Mutating a minibinder against a DUF2280 domain

An arginine on one of the target's helices sits among the acidic side chains and backbone of the starting binder, a 66-residue miniprotein. The target is a DUF2280 domain-containing protein from Sphingomonadales, or possibly one domain of it. None of these binders has been made or assayed, so every structure and outcome is a prediction.

Target: MKRLPEAIKRRIVEHLACFQRPADVVDLIAEEFDVTLTPRHVRAYDPASLQFAGSCRWLEYHAAVRERYREEIGKVAIAHRTYRLGKLQQSIDAALRLLDKDDATALEAAEQIRKAVETAAKEVGNVHVKYPDRKY

Starting binder: MSREALRALHEDMLRVNAGDPEPYTKQDFFDQYVIRMDLMDIPVSEEEMAEDKAMQSEIFDEYFGQ

In silico complex, binder last:
Amino acid sequence: MKRLPEAIKRRIVEHLACFQRPADVVDLIAEEFDVTLTPRHVRAYDPASLQFAGSCRWLEYHAAVRERYREEIGKVAIAHRTYRLGKLQQSIDAALRLLDKDDATALEAAEQIRKAVETAAKEVGNVHVKYPDRKY
Amino acid sequence: MSREALRALHEDMLRVNAGDPEPYTKQDFFDQYVIRMDLMDIPVSEEEMAEDKAMQSEIFDEYFGQ
Repeated sequence: MKRLPEAIKRRIVEHLACFQRPADVVDLIAEEFDVTLTPRHVRAYDPASLQFAGSCRWLEYHAAVRERYREEIGKVAIAHRTYRLGKLQQSIDAALRLLDKDDATALEAAEQIRKAVETAAKEVGNVHVKYPDRKY
Repeated sequence: MSREALRALHEDMLRVNAGDPEPYTKQDFFDQYVIRMDLMDIPVSEEEMAEDKAMQSEIFDEYFGQ
């Protein structure tokens, strides 16, 4: 394996600092640089991984990018659970007003309500449901 | 890199990748060595690389030749 260019190494660390999964980082790097990595290789760049053995400069860079990412997320209302739940409730309320319309409109509204309720349950952490086995 | 250090790296990789659905391979061992030297900013000549790779091959086969 050849040593990666500095720009590619920095980009791997940036993606990891922004909470991208190693498999997703593989896809992003392949698209951006036409370089094929594996999730195992990507994990070696992650300071949170047991495989990480990089120098302090990589720890510092990862922390700096992660701090900036958290600041940017904090400025976006949709990143906050309470805001998201409020918007989901507004969508449900709007859809509930459509249940008295024609059958096609009412069916579509009911489907959107079902999706919104499921999403809200995930947001509050009430999604621990026994999944069916693979045979089902 | 000393043989003891390469053996320790291999043992770490075995432990870290235990239970991983993707098999840990000899190529993964070679690649992890290169990544570690690169991220630690440790220069390695082509001659040193070849010597270490030969030791890595011997170490890897030792754990799977039992």

Each variant is compared with the working design, the best one up to that point.

Should we expect Leu39Gln to leave binding intact? Leu39, on the binder's second helix, packs against the target's Tyr45, Gly54 and Trp58, and its backbone hydrogen-bonds to Ser55. Predicted binding changes greatly for the worse. The variant has no reliable pose, probably because a polar amide is a poor substitute for leucine among aromatic rings.

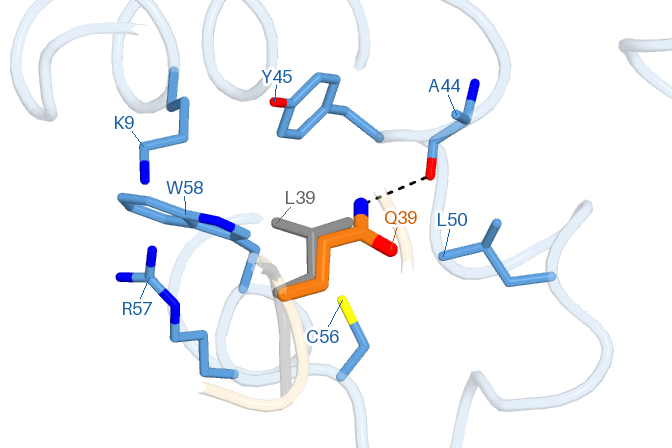
Leu39Gln near the target's Tyr45 and Trp58, with the old side chain gray, the new one orange and target residues blue. The close-ups each come from a single predicted structure, whose polar contacts are dashed; a bond that most other predictions lack is treated as absent in the text.

How does Asp31Ser rate? Asp31, on the same helix, lies against the target's Met1 and His41 and hydrogen-bonds to the histidine. The mutation is most likely harmful, and the model cannot place the binder with confidence. Serine, shorter and uncharged, may fail to reach His41.

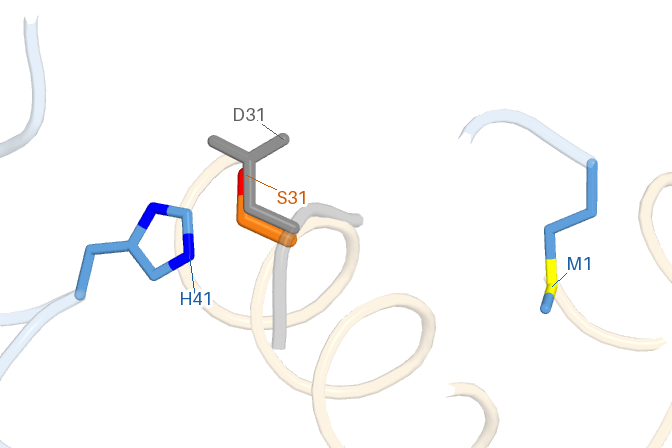
Asp31Ser with the target's Met1 and His41.

Does the Met37Trp variant lose affinity? Met37, also on the second helix, only grazes the target's Arg3. Yes, predicted affinity falls, and no dependable pose emerges. So faint a contact does not explain the loss, though the bulky ring might disturb the binder's own packing.

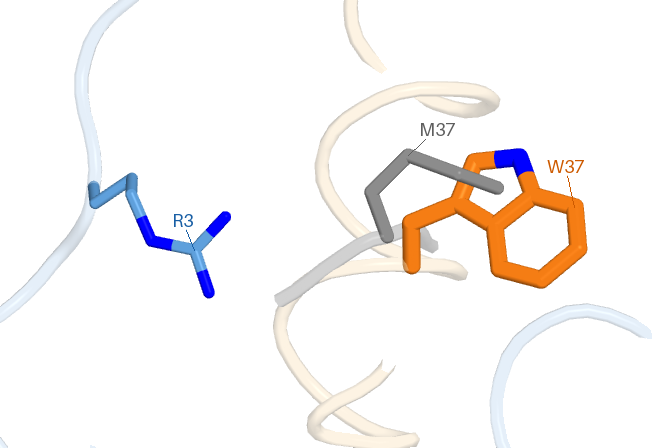
Met37Trp with the target's Arg3.

What is the verdict on Glu22Ala? Glu22, in the loop between the binder's first and second helices, hydrogen-bonds through its backbone to the target's Arg40. Unfavorable, with much weaker predicted binding and an uncertain pose. Alanine keeps the same backbone groups, so the loss may reflect the removal of negative charge near the arginine.

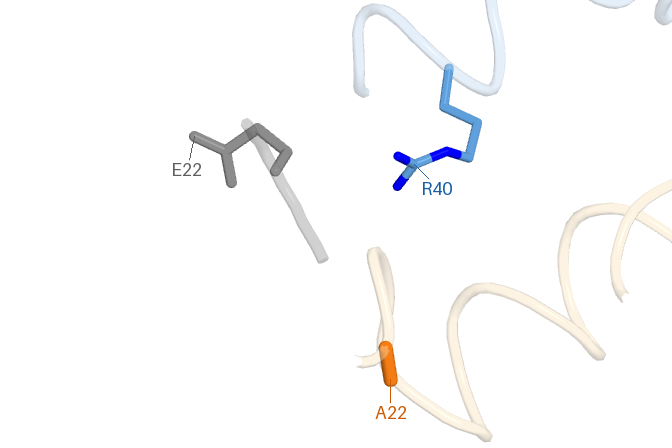
Glu22Ala, overlaid on the earlier pose, with the target's Arg40.

Would Glu22Leu, a larger replacement at that same backbone contact with the target's Arg40, make the binder better? Probably not; it looks far worse and has no settled pose. With both small and large nonpolar residues faring badly, glutamate's charge or polarity seems more important than its bulk.

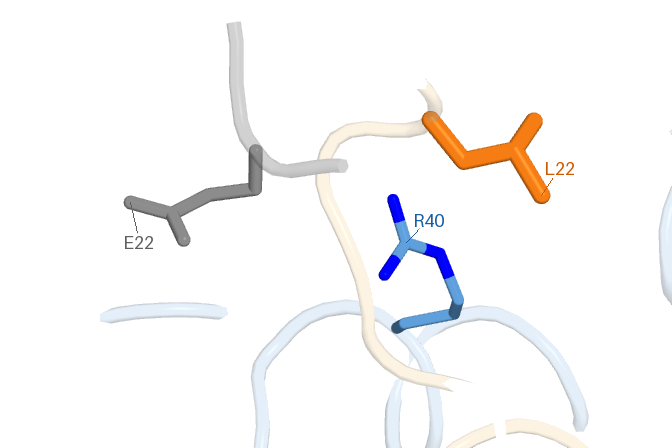
Glu22Leu, overlaid on the earlier pose, with the target's Arg40.

Will Asp41Trp change binding? Asp41, in the loop after the binder's second helix, forms a salt bridge with the target's Arg57. Yes, predicted binding is much worse, with no convincing pose. Tryptophan cannot supply the charge pairing, and its size may add to the cost.

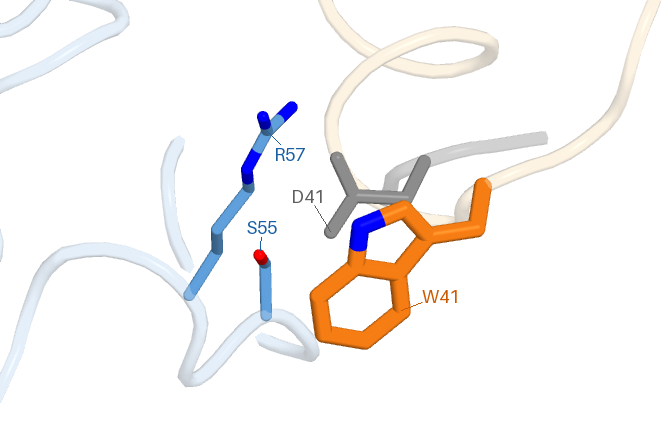
Asp41Trp with the target's Ser55 and Arg57.

How good a modification is Arg15Tyr? Arg15, on the binder's first helix, just brushes the target's Leu50. It is most likely a harmful one, and leaves the pose in doubt. The starting contacts offer no clear reason.

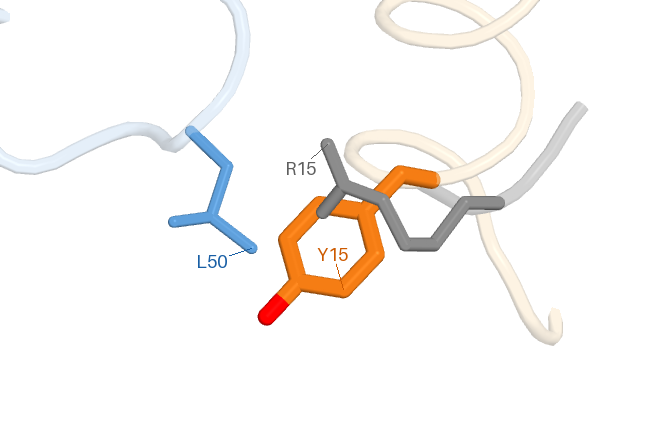
Arg15Tyr, overlaid on the earlier pose, with the target's Leu50.

Does Phe29Trp cost any affinity? Phe29, on the binder's second helix, has no lasting contact with the target. No, predicted affinity rises greatly, and this becomes the working design. Trp29 makes no steady contact either, but the pose shifts. The binder's Val16 moves from the target's Leu50 and Gln51 onto Arg43. The binder's Arg36 gains a hydrogen bond to Ser49, while its Asn17 loses one to Arg40. The benefit is presumably indirect, perhaps through a change in how the binder's helices pack.

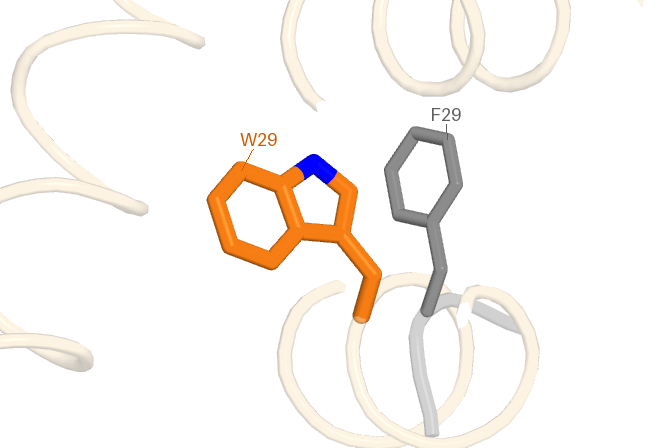
Phe29Trp, with no target residue close enough to be drawn.

What is the verdict on Asp12Glu? Asp12, on the binder's first helix, scarcely reaches the target's Ser49. Favorable: predicted binding improves, and the mutation is kept. Glu12 packs against the target's Leu50 and Gln51 and hydrogen-bonds to the Gln51 backbone. Elsewhere, the binder's Asp31 and Arg36 gain hydrogen bonds to the backbones of Met1 and Asp46, respectively, and its Met40 meets Leu50. The extra methylene seems to add reach while preserving the charge.

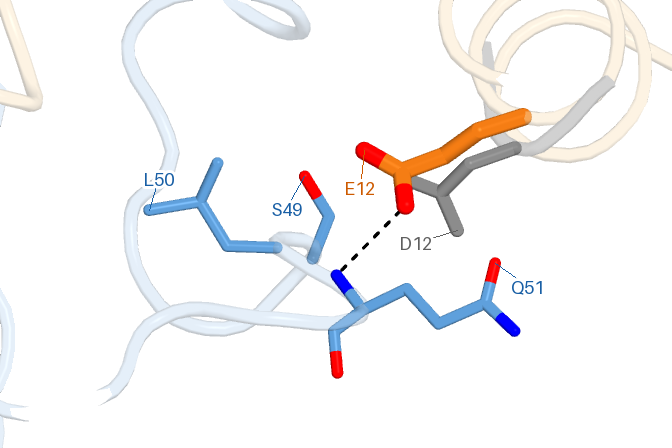
Asp12Glu with the target's Ser49, Leu50 and Gln51.

Would Asn17Leu improve the binder? Asn17, on the first helix, rests against the target's Arg40 and hydrogen-bonds to Arg43. Probably not; it looks far worse, and no trustworthy pose is found. Leucine is similar in size but has no side-chain hydrogen-bond acceptor, which likely matters beside these arginines.

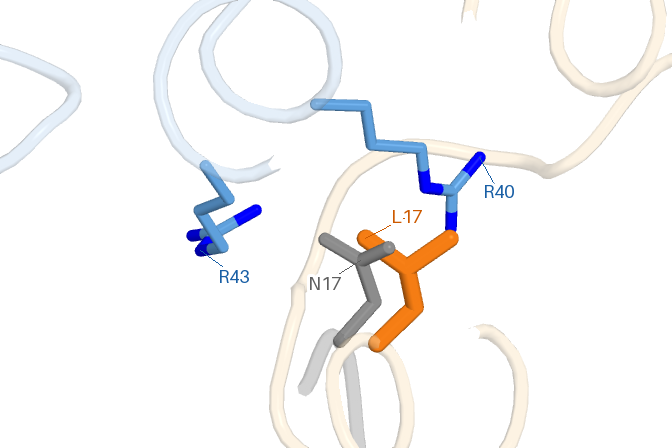
Asn17Leu, overlaid on the earlier pose, with the target's Arg40 and Arg43.

Should binding stay the same with Glu12Gln? The binder's Glu12 lies against the target's Leu50 and Gln51 and bonds to the latter's backbone. No, it is predicted to weaken sharply. Gln12 hardly touches either residue, and the pose shifts, with the binder's Asp28 and Gln32 gaining contacts to Arg40 while its Met13, Gln32 and Arg36 lose contacts to Ala44. Glutamine has nearly the shape of glutamate, which points to the charge as the important feature.

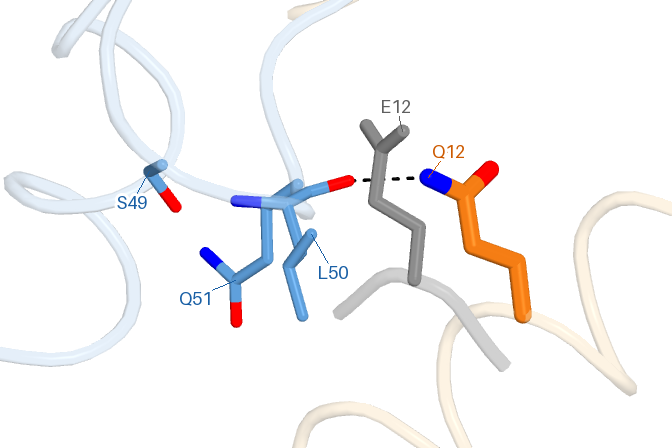
Glu12Gln with the target's Ser49, Leu50 and Gln51.

How does Pro23Trp rate? The binder's Pro23 hydrogen-bonds through its backbone to the target's Arg40. It is most likely very harmful, and the binder has no well-defined pose. Proline's rigidity may hold the loop in position for the arginine, although tryptophan's bulk could also be responsible.

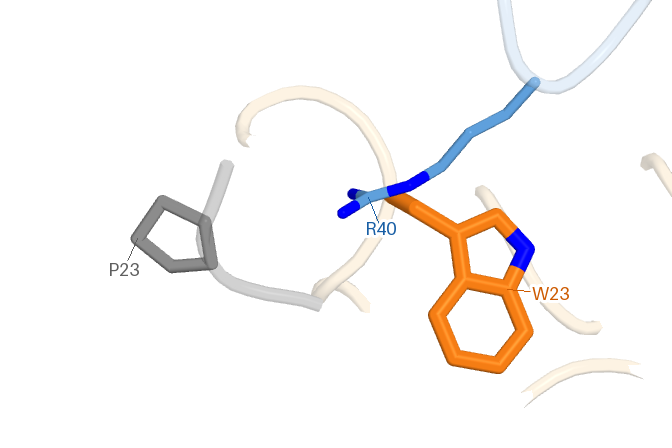
Pro23Trp, overlaid on the earlier pose, with the target's Arg40.

Does the Glu12Ile variant lose affinity? It replaces the binder's glutamate at the target's Leu50 and Gln51. Yes, predicted affinity drops steeply, and the pose is unresolved. Isoleucine offers neither charge nor side-chain hydrogen bonds, so the result fits a preference for an acid here, even beside a leucine.

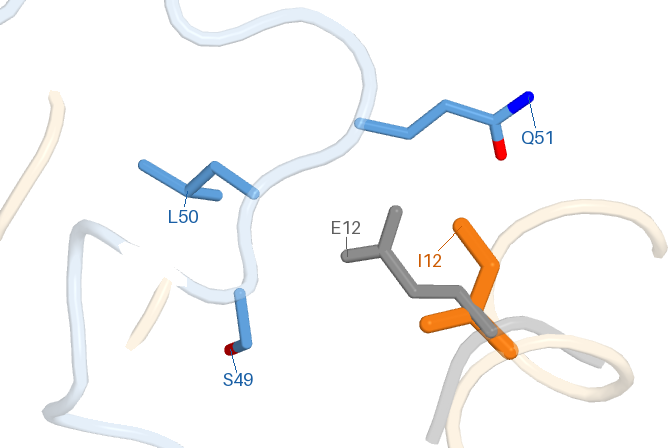
Glu12Ile, overlaid on the earlier pose, with the target's Ser49, Leu50 and Gln51.

What is the verdict on Val16His? Val16, on the binder's first helix, packs against the target's Arg43. Unfavorable, with weaker predicted binding. His16 keeps that packing, touches Ser49 and hydrogen-bonds to the Arg43 backbone. The added contacts do not account for the decline; burying a larger, polar ring may cost more than they return.

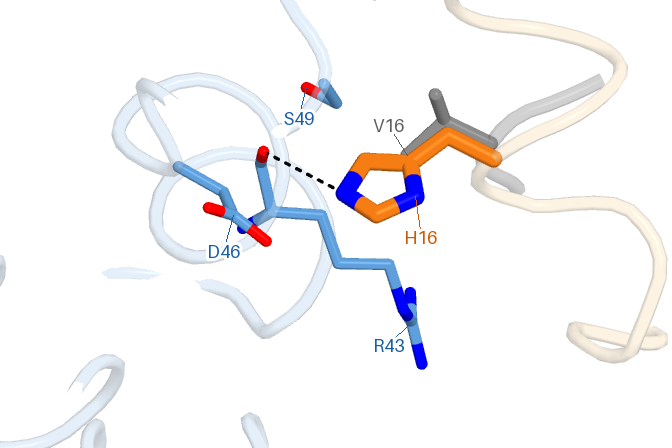
Val16His with the target's Arg43, Asp46 and Ser49.

Would Gln32Phe make the binder better? Gln32, on the second helix, sits against the target's Ala44. Probably, yes, and it joins the working design. Phe32 packs on the same alanine, and a nonpolar ring plausibly suits that methyl group better than an amide does. Meanwhile the binder's Met13 leaves Ala44, and its Glu12 loses the Leu50 packing and the Gln51 hydrogen bond, so those particular contacts appear dispensable.

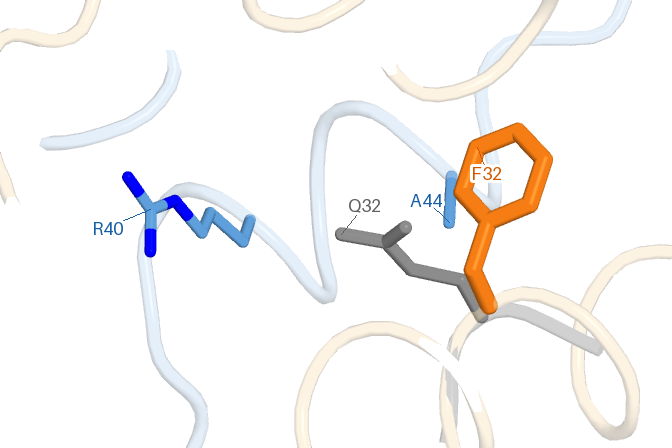
Gln32Phe with the target's Arg40 and Ala44.

Should we expect Met40Phe to leave binding intact? Met40, at the end of the binder's second helix, packs against the target's Leu50. Yes, predicted binding is about the same, and methionine stays. Phe40 touches Ala53 and Cys56 as well as Leu50, and the binder's Val16 reaches Ser49. However, its Arg36 loses the bond to the Asp46 backbone and its Leu39 leaves Pro47, so gains and losses may cancel.

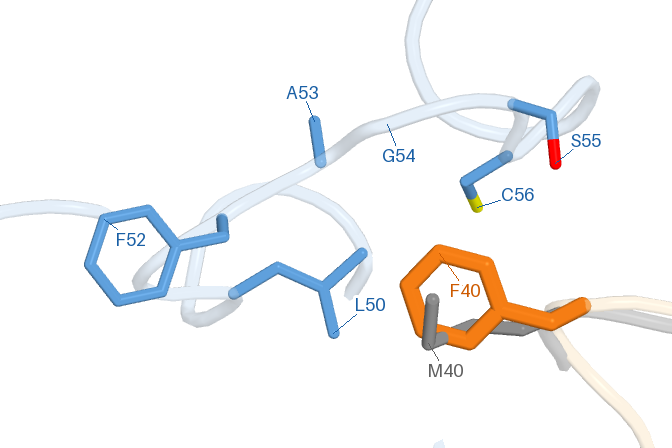
Met40Phe with the target's Leu50, Ala53 and Cys56.

How does Leu39Gln rate in the present working design? The binder's Leu39 now packs among the target's Tyr45, Pro47, Leu50 and Trp58. It is most likely very harmful. Gln39 touches Tyr45, Cys56 and Trp58, hydrogen-bonds to the Tyr45 backbone and makes a backbone-to-backbone bond with Arg57. The binder's Glu12 regains its contacts, but its Arg15 and Arg36 lose hydrogen bonds, and its Asp38 loses packing on Arg3 and nears the like-charged Glu6. As before, polar bonding seems unable to replace hydrophobic packing here.

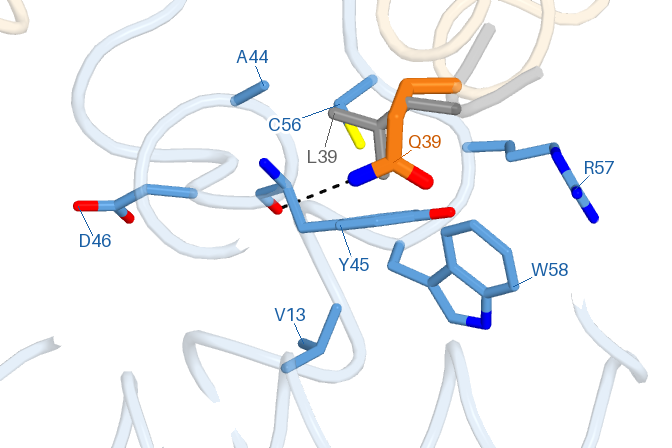
Leu39Gln with the target's Tyr45, Cys56, Arg57 and Trp58.

The best design carries Asp12Glu, Phe29Trp and Gln32Phe. It is predicted to bind far better than the starting binder, and its interface is modelled with confidence.

Final binder: MSREALRALHEEMLRVNAGDPEPYTKQDWFDFYVIRMDLMDIPVSEEEMAEDKAMQSEIFDEYFGQ

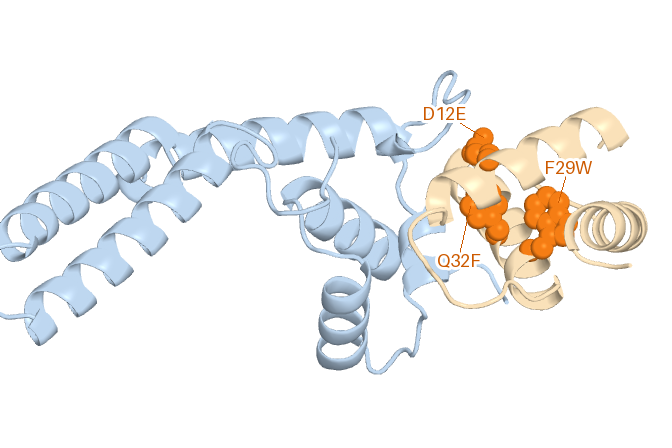
The final complex, with the target pale blue, the binder pale orange and the mutated side chains as orange spheres.

What does this target want from a binder? The predictions favor acidic and polar groups around its Arg40 and Arg43. The binder's Asp20 and Asp28 supply salt bridges, Asn17 supplies a hydrogen bond, and Glu22 and Pro23 present the loop backbone. They also favor the binder's Asp31 at the target's His41, Asp41 at Arg57, and glutamate at binder position 12, although that residue has no steady contact in the final pose. The binder's Asp38 pairs with Lys9 and its Arg36 bonds to Ser49 and nearby backbone, but neither is mutated here.

On the target's nonpolar surface, the predictions favor leucine at binder position 39 against Tyr45 and Trp58, phenylalanine at 32 over Ala44 alongside Ile35, and methionine or phenylalanine at 40 against Leu50. Valine is preferred to histidine at 16, and tryptophan at 29 seems to help from outside the interface. The changes to avoid are removing the acids at 12, 22, 31 or 41, making 39 polar or 17 nonpolar, and introducing large aromatic rings at 15, 23 or 37.